Biochemist: The target is an AMIN-like domain-containing protein from an Acidimicrobiia bacterium.

Target sequence: MRGPVVAVVLAMTMATAACSGSSSKATKASTTTVAIATTSTSALSSTTTAGSTSPVSAAPTQPTAHLVAVRAARQGTSDRVVFEFSDRVPGYKIAYTSERLSDTAGRQVTVTGSATLLVRMESAGGFNLDTGKPTYTGPKQVQPTGTQAVQQLAQVDDFEGVLRWAIGVRGQVGFKVSTLTSPARLAIDVGS

Starting binder: MTEEEILRRFRARNNEPDFTAKDIDAILERFFERAREALETDDEARLERIEADMEFFMEQLLAE

The predicted pose of the binder on its target:
Amino acid sequence: MRGPVVAVVLAMTMATAACSGSSSKATKASTTTVAIATTSTSALSSTTTAGSTSPVSAAPTQPTAHLVAVRAARQGTSDRVVFEFSDRVPGYKIAYTSERLSDTAGRQVTVTGSATLLVRMESAGGFNLDTGKPTYTGPKQVQPTGTQAVQQLAQVDDFEGVLRWAIGVRGQVGFKVSTLTSPARLAIDVGS
Amino acid sequence: MTEEEILRRFRARNNEPDFTAKDIDAILERFFERAREALETDDEARLERIEADMEFFMEQLLAE
């Protein structure tokens, strides 16, 4: 089977003496803000922006979530992009980017559209490291049909427990993020 | 199995028609770079993850 060759190579390369030298700098930044923040779940909170172009994030979750499907379709007045997982929705950072996207090999990843929405999923992947098998076997580029703003999806990379996908959009259109259950899904509604 | 044959199979199996031998080298170099970083920071969990990622890549590369 596999393993002996890879294990031997990794062991030989990892036999170098560890050099322990670390420096950390504590930087104090003081910002005094008197904020009257009322955080409440209300109908107004659930109606805030059908879409925003500001970044949206959620903290990583454990254990690692496994991607099983990616799809996009028109849903009412918006396009819904769905990342489906076998167990749980991972943490994420979702933001428009103008940066060049590169995969693990350093190849540029592009998507059709004048704007790119980068979906960074943390503690996530399309393969199960315990079994050594892929969990996502779908296409790494998806051409949705019937969408109006979303033009293409593409996997950027899947490495070190960070899974990145790019959404090509017809412009910097507002989006809204939600999580669903049964099955676990990260949903991104790209509206106009 | 020859390098050309490995690449032909990998391209078809993974829908990666533009994949080249240089891409293999770049990926492996990335693995080793990240492993060195993990060693420098004594991050055992990260190192184990990188080793598993490399093993998975090699299995996909050499699969029939």

Structural biologist: Every structure and outcome here is a computed prediction, not a measurement.

Biochemist: Will Arg46Lys let the binder engage the target more strongly?

Structural biologist: No, far less strongly, by prediction. Arg46, in the binder's third helix, forms a salt bridge with the target's Glu160; with lysine, no reliable complex emerges. The charge is unchanged, so arginine's reach or its broad guanidinium group probably matters. The starting design remains the incumbent.

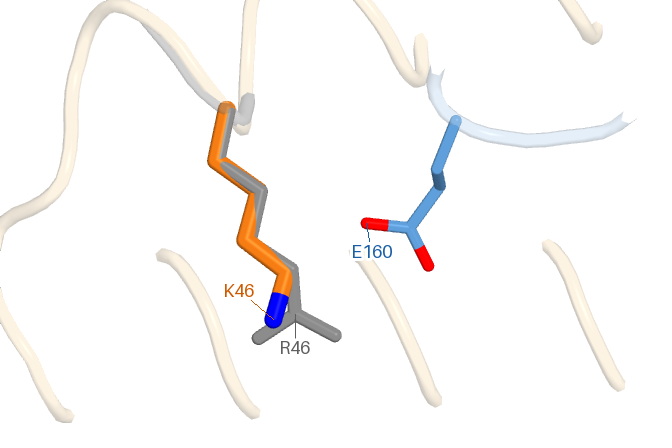
Arg46Lys overlaid on the earlier pose beside target Glu160, with the old side chain gray, the new one orange and target residues blue. In every panel, a dashed line is a polar contact in that particular model; the text counts only contacts that most of the models share.

Biochemist: What does Leu28Phe/Glu55Arg do to the interaction?

Structural biologist: It tightens the modelled interaction, and this variant becomes the incumbent. In the second helix, Leu28 has no steady partner, whereas phenylalanine grazes the target's Val9. In the third, Glu55 gives up a salt bridge with the target's Arg2, and arginine brushes its Met14. The binder also repositions, and neither substitution can be credited alone.

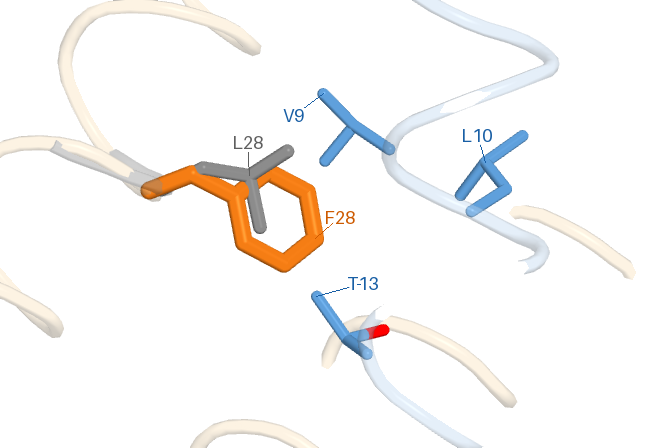
Leu28Phe near target Val9, Leu10 and Thr13, with the old binder overlaid on the new pose.

Biochemist: Does Arg30Lys outperform the incumbent?

Structural biologist: Yes, it is predicted to bind better, and we carry it forward. Arg30, in the second helix, rests against the target's Thr104; lysine touches Phe159 as well. Its slimmer tip may fit better beside that ring. The gain comes despite a shift that costs binder Asp23 its salt bridge to target Arg107, and binder Phe56 its contact with Gly132.

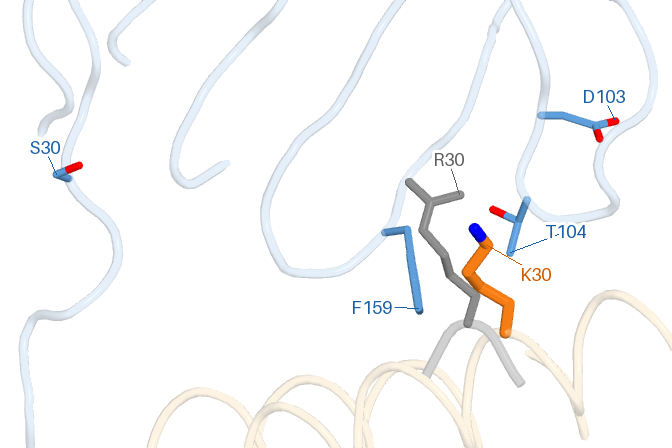
Arg30Lys with target Asp103, Thr104 and Phe159.

Biochemist: Does Phe32Lys undermine what the incumbent does well?

Structural biologist: No, it keeps pace in the predictions. Phe32, in the second helix, lies against the target's Met12, while lysine finds no lasting partner in an altered pose. That hydrophobic contact seems dispensable, but nothing is gained, so Phe32 stays.

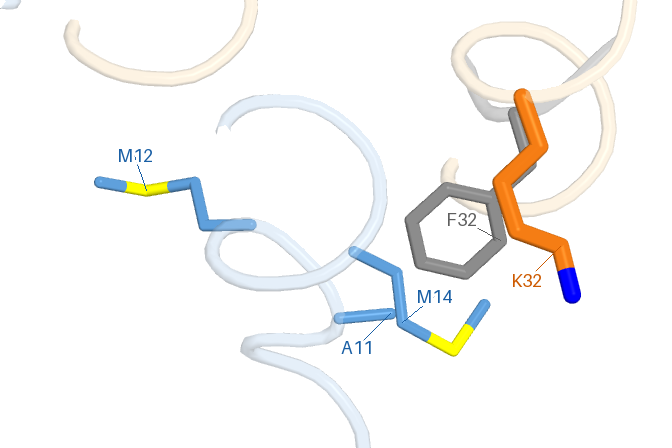
Phe32Lys with target Ala11, Met12 and Met14.

Biochemist: After Phe31Glu/Arg49Gly, does binding go down?

Structural biologist: Yes, predicted binding falls sharply, with no credible pose. In the incumbent, second-helix Phe31 meets the target's Phe159, and third-helix Arg49 lies along its Leu129 and Glu160. Glutamate brings charge to a hydrophobic contact, while glycine removes a side chain and can destabilize a helix. Either could be responsible.

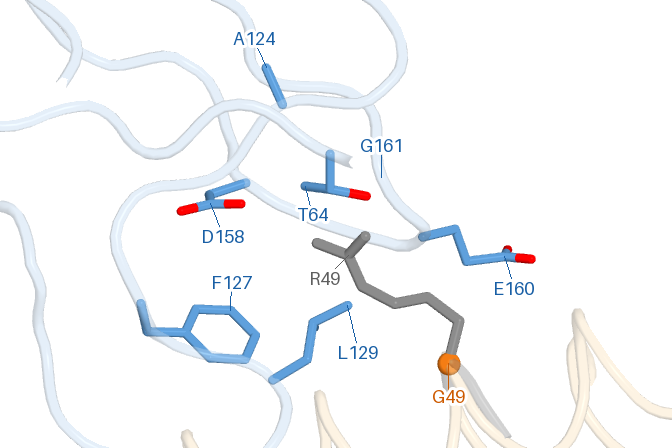
Arg49Gly overlaid on the earlier pose, near target Leu129, Glu160 and Gly161.

Biochemist: Will Arg49Lys strengthen the binder's hold?

Structural biologist: No, the expected hold is much weaker. Lysine keeps the positive charge, yet the complex cannot be placed with confidence. I infer that arginine's length and flat end suit the target surface across Leu129 and Glu160. Arg49 stays.

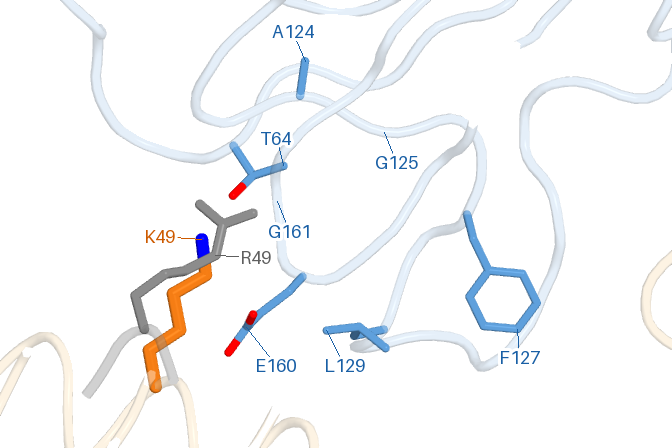
Arg49Lys with target Phe127, Leu129 and Glu160.

Biochemist: How does Glu44Gly affect the interaction?

Structural biologist: The modelled interaction holds about level. Glu44, in the third helix, only skims the target's Ser23 and Lys25. Glycine loses those touches and the pose moves, suggesting they contribute little. The incumbent stands.

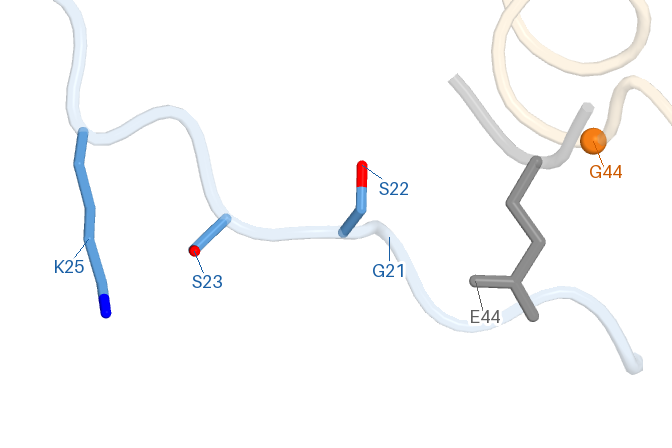
Glu44Gly with target Gly21, Ser22, Ser23 and Lys25.

Biochemist: Does Glu16Gln/Ala52Ile beat the incumbent?

Structural biologist: No, it is predicted to underperform by a wide margin, and no dependable pose forms. Glu16, in a binder loop, has a salt bridge to the target's Arg107 that neutral glutamine cannot make. Third-helix Ala52 lightly touches the target's Phe127 and Leu129, where isoleucine might be too bulky. This variant cannot separate those explanations.

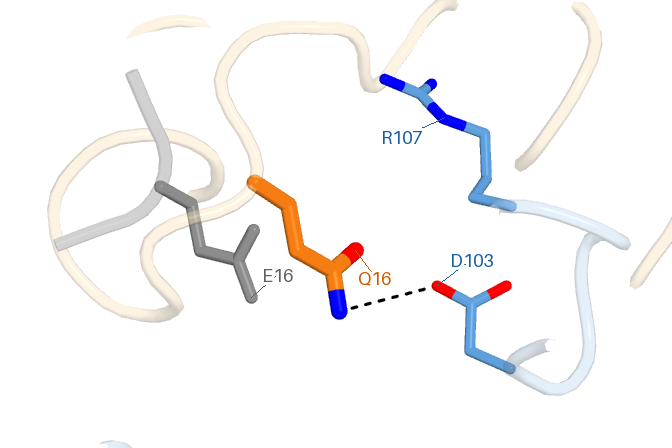
Glu16Gln with target Asp103 and Arg107.

Biochemist: Does Asp53Lys erode the incumbent's performance?

Structural biologist: Yes, computed binding is weaker, so we keep Asp53. From the third helix, it sits against the target's Phe159 and hydrogen-bonds to the backbone of Glu160. Lysine instead touches Phe127 and makes a salt bridge and a backbone hydrogen bond with Asp158. The binder shifts, and its Arg49 loses contact with Glu160. The new pairing apparently cannot replace the original anchoring.

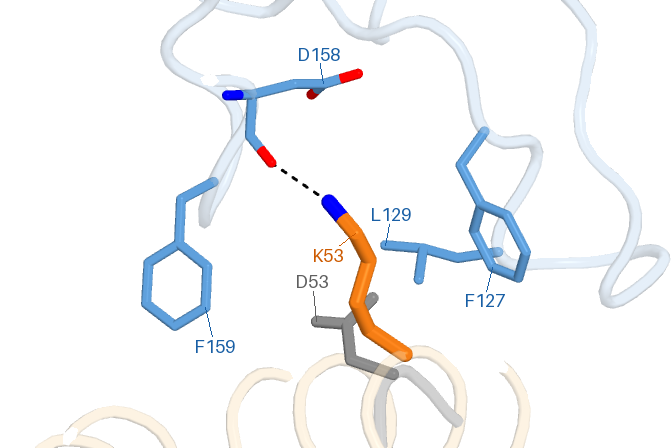
Asp53Lys near target Phe127, Asp158 and Phe159, with the old binder overlaid on the new pose.

Biochemist: Does binding drop with Asn14Gln?

Structural biologist: Yes, it drops steeply in the predictions, leaving no trustworthy pose. Asn14, in the first helix, has no steady contact with the target, so contacts do not explain this. It might help shape the binder's adjoining loop, but that is conjecture. Asn14 stays.

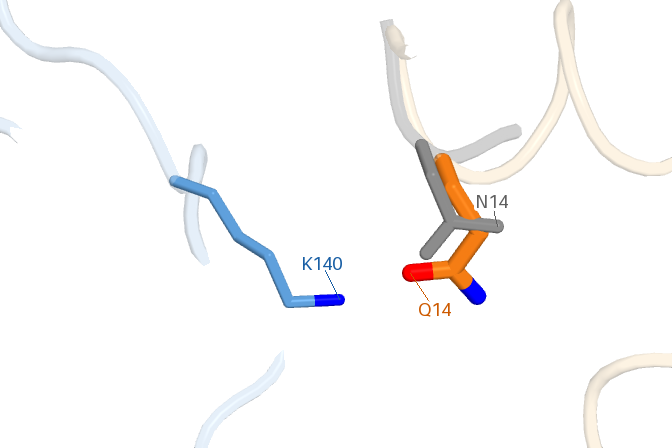
Asn14Gln overlaid on the earlier pose, near target Lys140.

Biochemist: Will Met58Leu make the binder engage more strongly?

Structural biologist: No, about as strongly, by prediction. Met58, in the third helix, grazes the target's Val9 and Met12; leucine settles against Val8 as the pose adjusts. One hydrophobic contact seems to stand in for another, and we retain methionine.

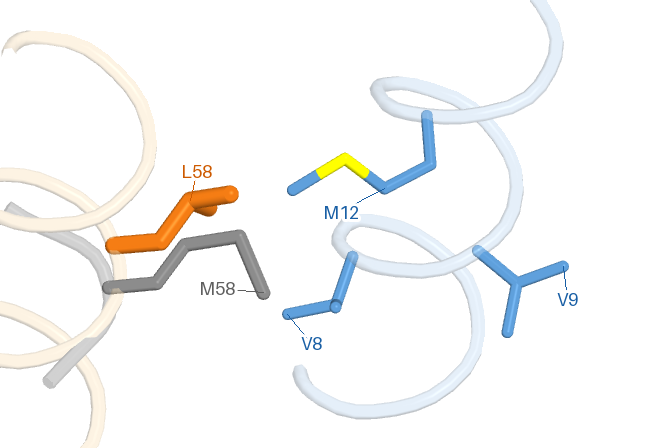
Met58Leu with target Val8, Val9 and Met12.

Biochemist: What does Phe31Ile do to the interaction?

Structural biologist: It tightens the predicted interaction, giving a new incumbent. Both side chains contact the target's Phe159, but the binder reseats. Its Arg55 gains a hydrogen bond to the backbone of target Asp130, and its Phe56 and Glu59 meet Gly132, although Phe56 leaves Pro134. A smaller hydrophobic residue may let the third helix settle against that target loop.

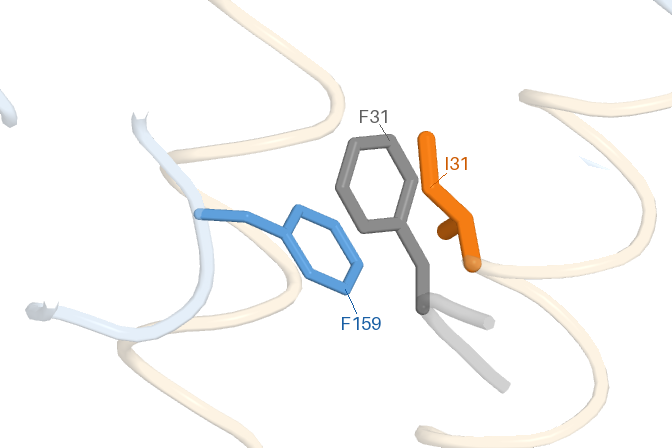
Phe31Ile with target Phe159.

Biochemist: Is Phe56Met an improvement on the incumbent?

Structural biologist: No, it is expected to bind more weakly. Third-helix Phe56 touches the target's Phe127 and Gly132; methionine keeps Phe127 but trades Gly132 for Asp158. In the shifted binder, Arg49 gains a hydrogen bond to Glu160's backbone but leaves Leu129, Arg55 loses its bond to Asp130, and Glu59 leaves Gly132. The rigid ring probably helps seat the helix, and we keep it.

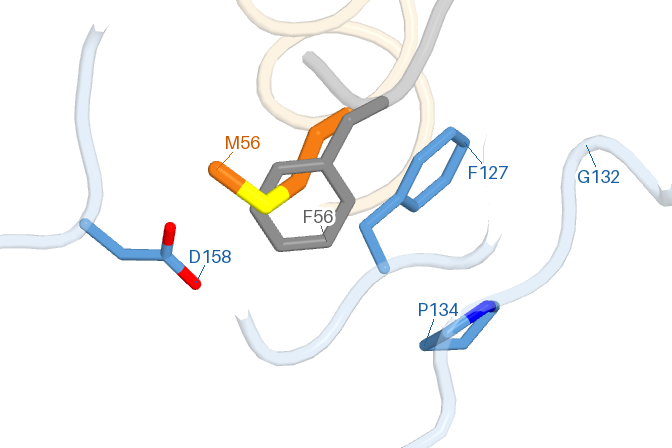
Phe56Met with target Phe127, Gly132, Pro134 and Asp158.

Biochemist: Does Arg55Leu compromise the incumbent's grip?

Structural biologist: No, the modelled grip is comparable. Arg55 hydrogen-bonds to the target backbone at Leu129 and Asp130, whereas leucine leans on Phe127. The binder moves, losing Arg49's contact with Leu129 and those of Phe56 and Glu59 with Gly132. Meanwhile, its Asn14 and Asn15 hydrogen-bond to the target backbone at Lys140 and Gln141, respectively. These changes may offset each other. Arg55 stays.

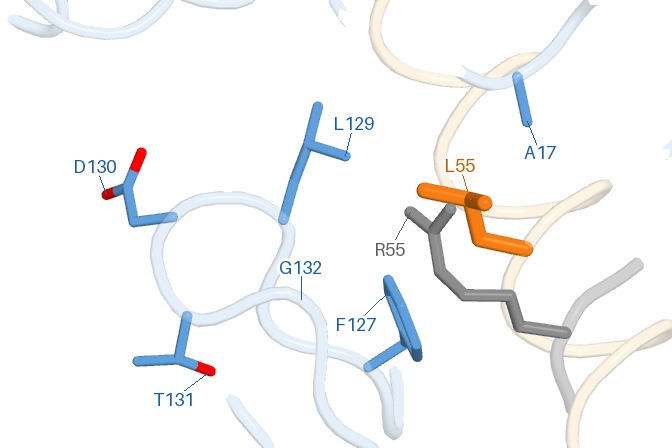
Arg55Leu with target Phe127, Leu129 and Asp130.

Biochemist: Does binding fall after Glu44Leu?

Structural biologist: No, predicted binding stays level. Glu44 now just brushes the target's Ser20, and leucine has no steady partner. A shift brings binder Arg55 against target Thr131, without evident benefit, so the incumbent stands.

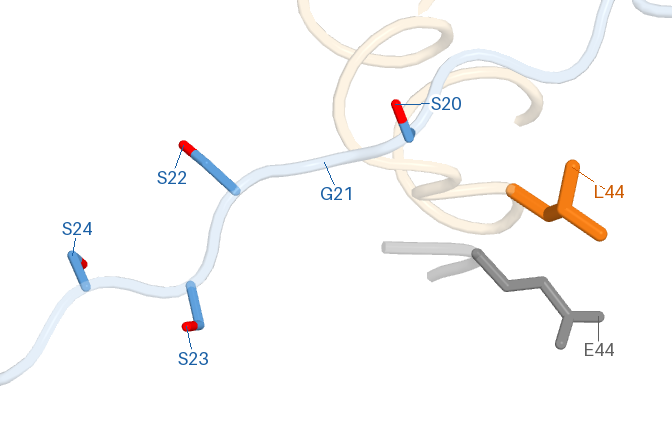
Glu44Leu with target Ser20 through Ser24.

Biochemist: Will Glu51Tyr give stronger engagement?

Structural biologist: No, computed strength is about the same. Glu51, in the third helix, has only a glancing contact with the target's Thr16. The pose changes and tyrosine finds nothing lasting to rest on, so the position looks peripheral. We keep glutamate.

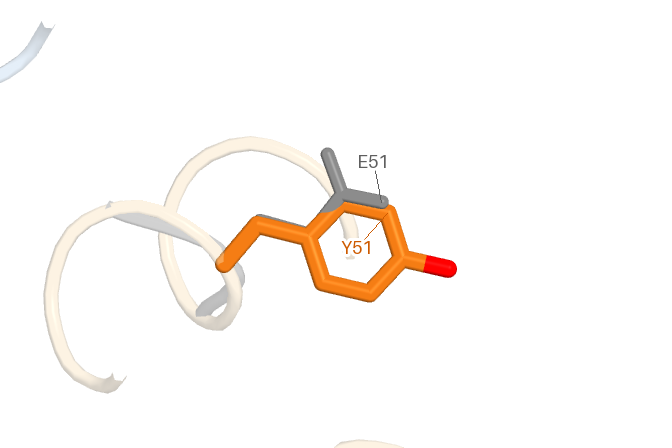
Glu51Tyr with the old binder overlaid on the new pose and no target residue close enough to draw.

Biochemist: What effect does Glu44Tyr have?

Structural biologist: Nothing notable; the predicted interaction holds. Tyrosine replaces the faint touch on target Ser20 with packing against Ala18 and Cys19. As the binder shifts, its Phe32 meets target Ala7, and its Arg55 meets Thr131 but loses the hydrogen bond to Asp130. The new packing brings no net advantage and is not adopted.

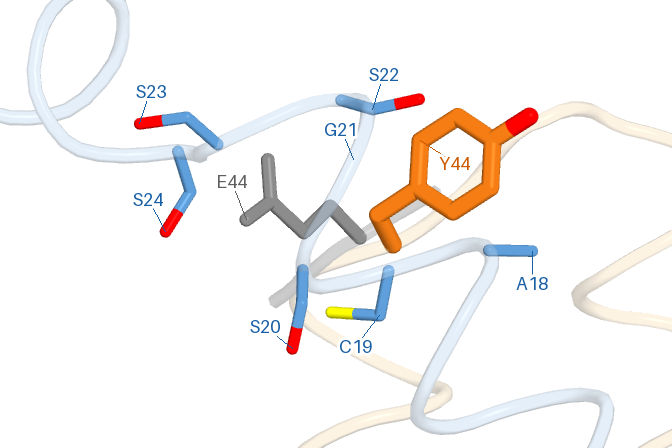
Glu44Tyr with target Ala18, Cys19 and Ser20.

Biochemist: Does Glu44Met outperform the incumbent?

Structural biologist: No, the predictions put them on par. Methionine loses the light contact with target Ser20 and finds no replacement, while a shift again brings binder Arg55 to target Thr131. With glycine, leucine and tyrosine also making little difference, position 44 appears permissive. The incumbent stands.

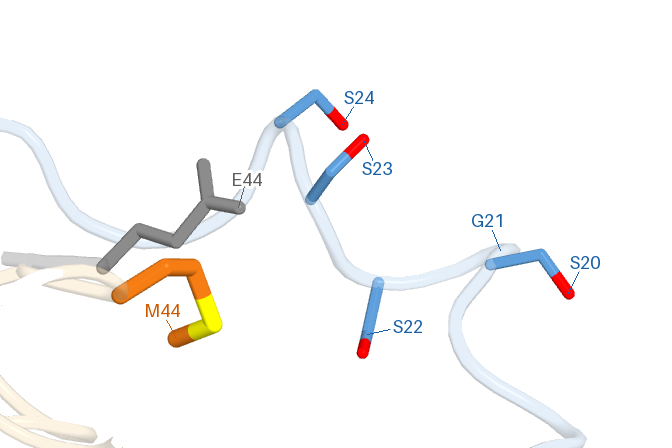
Glu44Met with target Ser20 through Ser24.

Biochemist: Which design is best overall?

Structural biologist: The one carrying Leu28Phe/Arg30Lys/Phe31Ile/Glu55Arg. It is predicted to bind far better than the starting design, with a confidently modelled interface.

Final binder: MTEEEILRRFRARNNEPDFTAKDIDAIFEKIFERAREALETDDEARLERIEADMRFFMEQLLAE

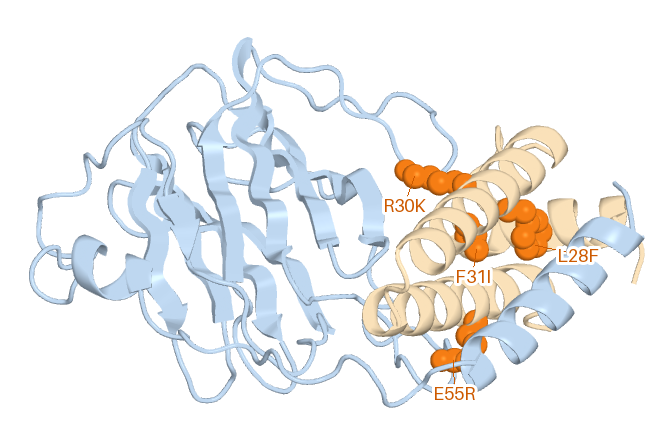
The final complex, with the target pale blue, the binder pale orange and side chains that differ from the start as orange spheres.

Biochemist: So what does this target want from a binder?

Structural biologist: The predictions favor a binder centred on the target's Phe159 and Glu160. Binder Arg34, Arg46 and Arg49 gather around Glu160, and Asp53 hydrogen-bonds to its backbone. Against Phe159, they prefer lysine to arginine at binder position 30 and isoleucine to phenylalanine at 31. On one flank, aromatic Phe56 meets the target's Phe127 and Gly132. On the other, acidic Glu16 pairs with the target's Arg107, though its contribution is not isolated.

They argue against lysine at binder positions 46, 49 or 53, methionine at 56, and glutamine at 14, even though Asn14 has no steady target contact. Phe28 and Arg55 help as a pair, but leucine serves about as well at 55. Positions 32, 44, 51 and 58, which face the target's N-terminal stretch, tolerate the substitutions tried without any predicted gain.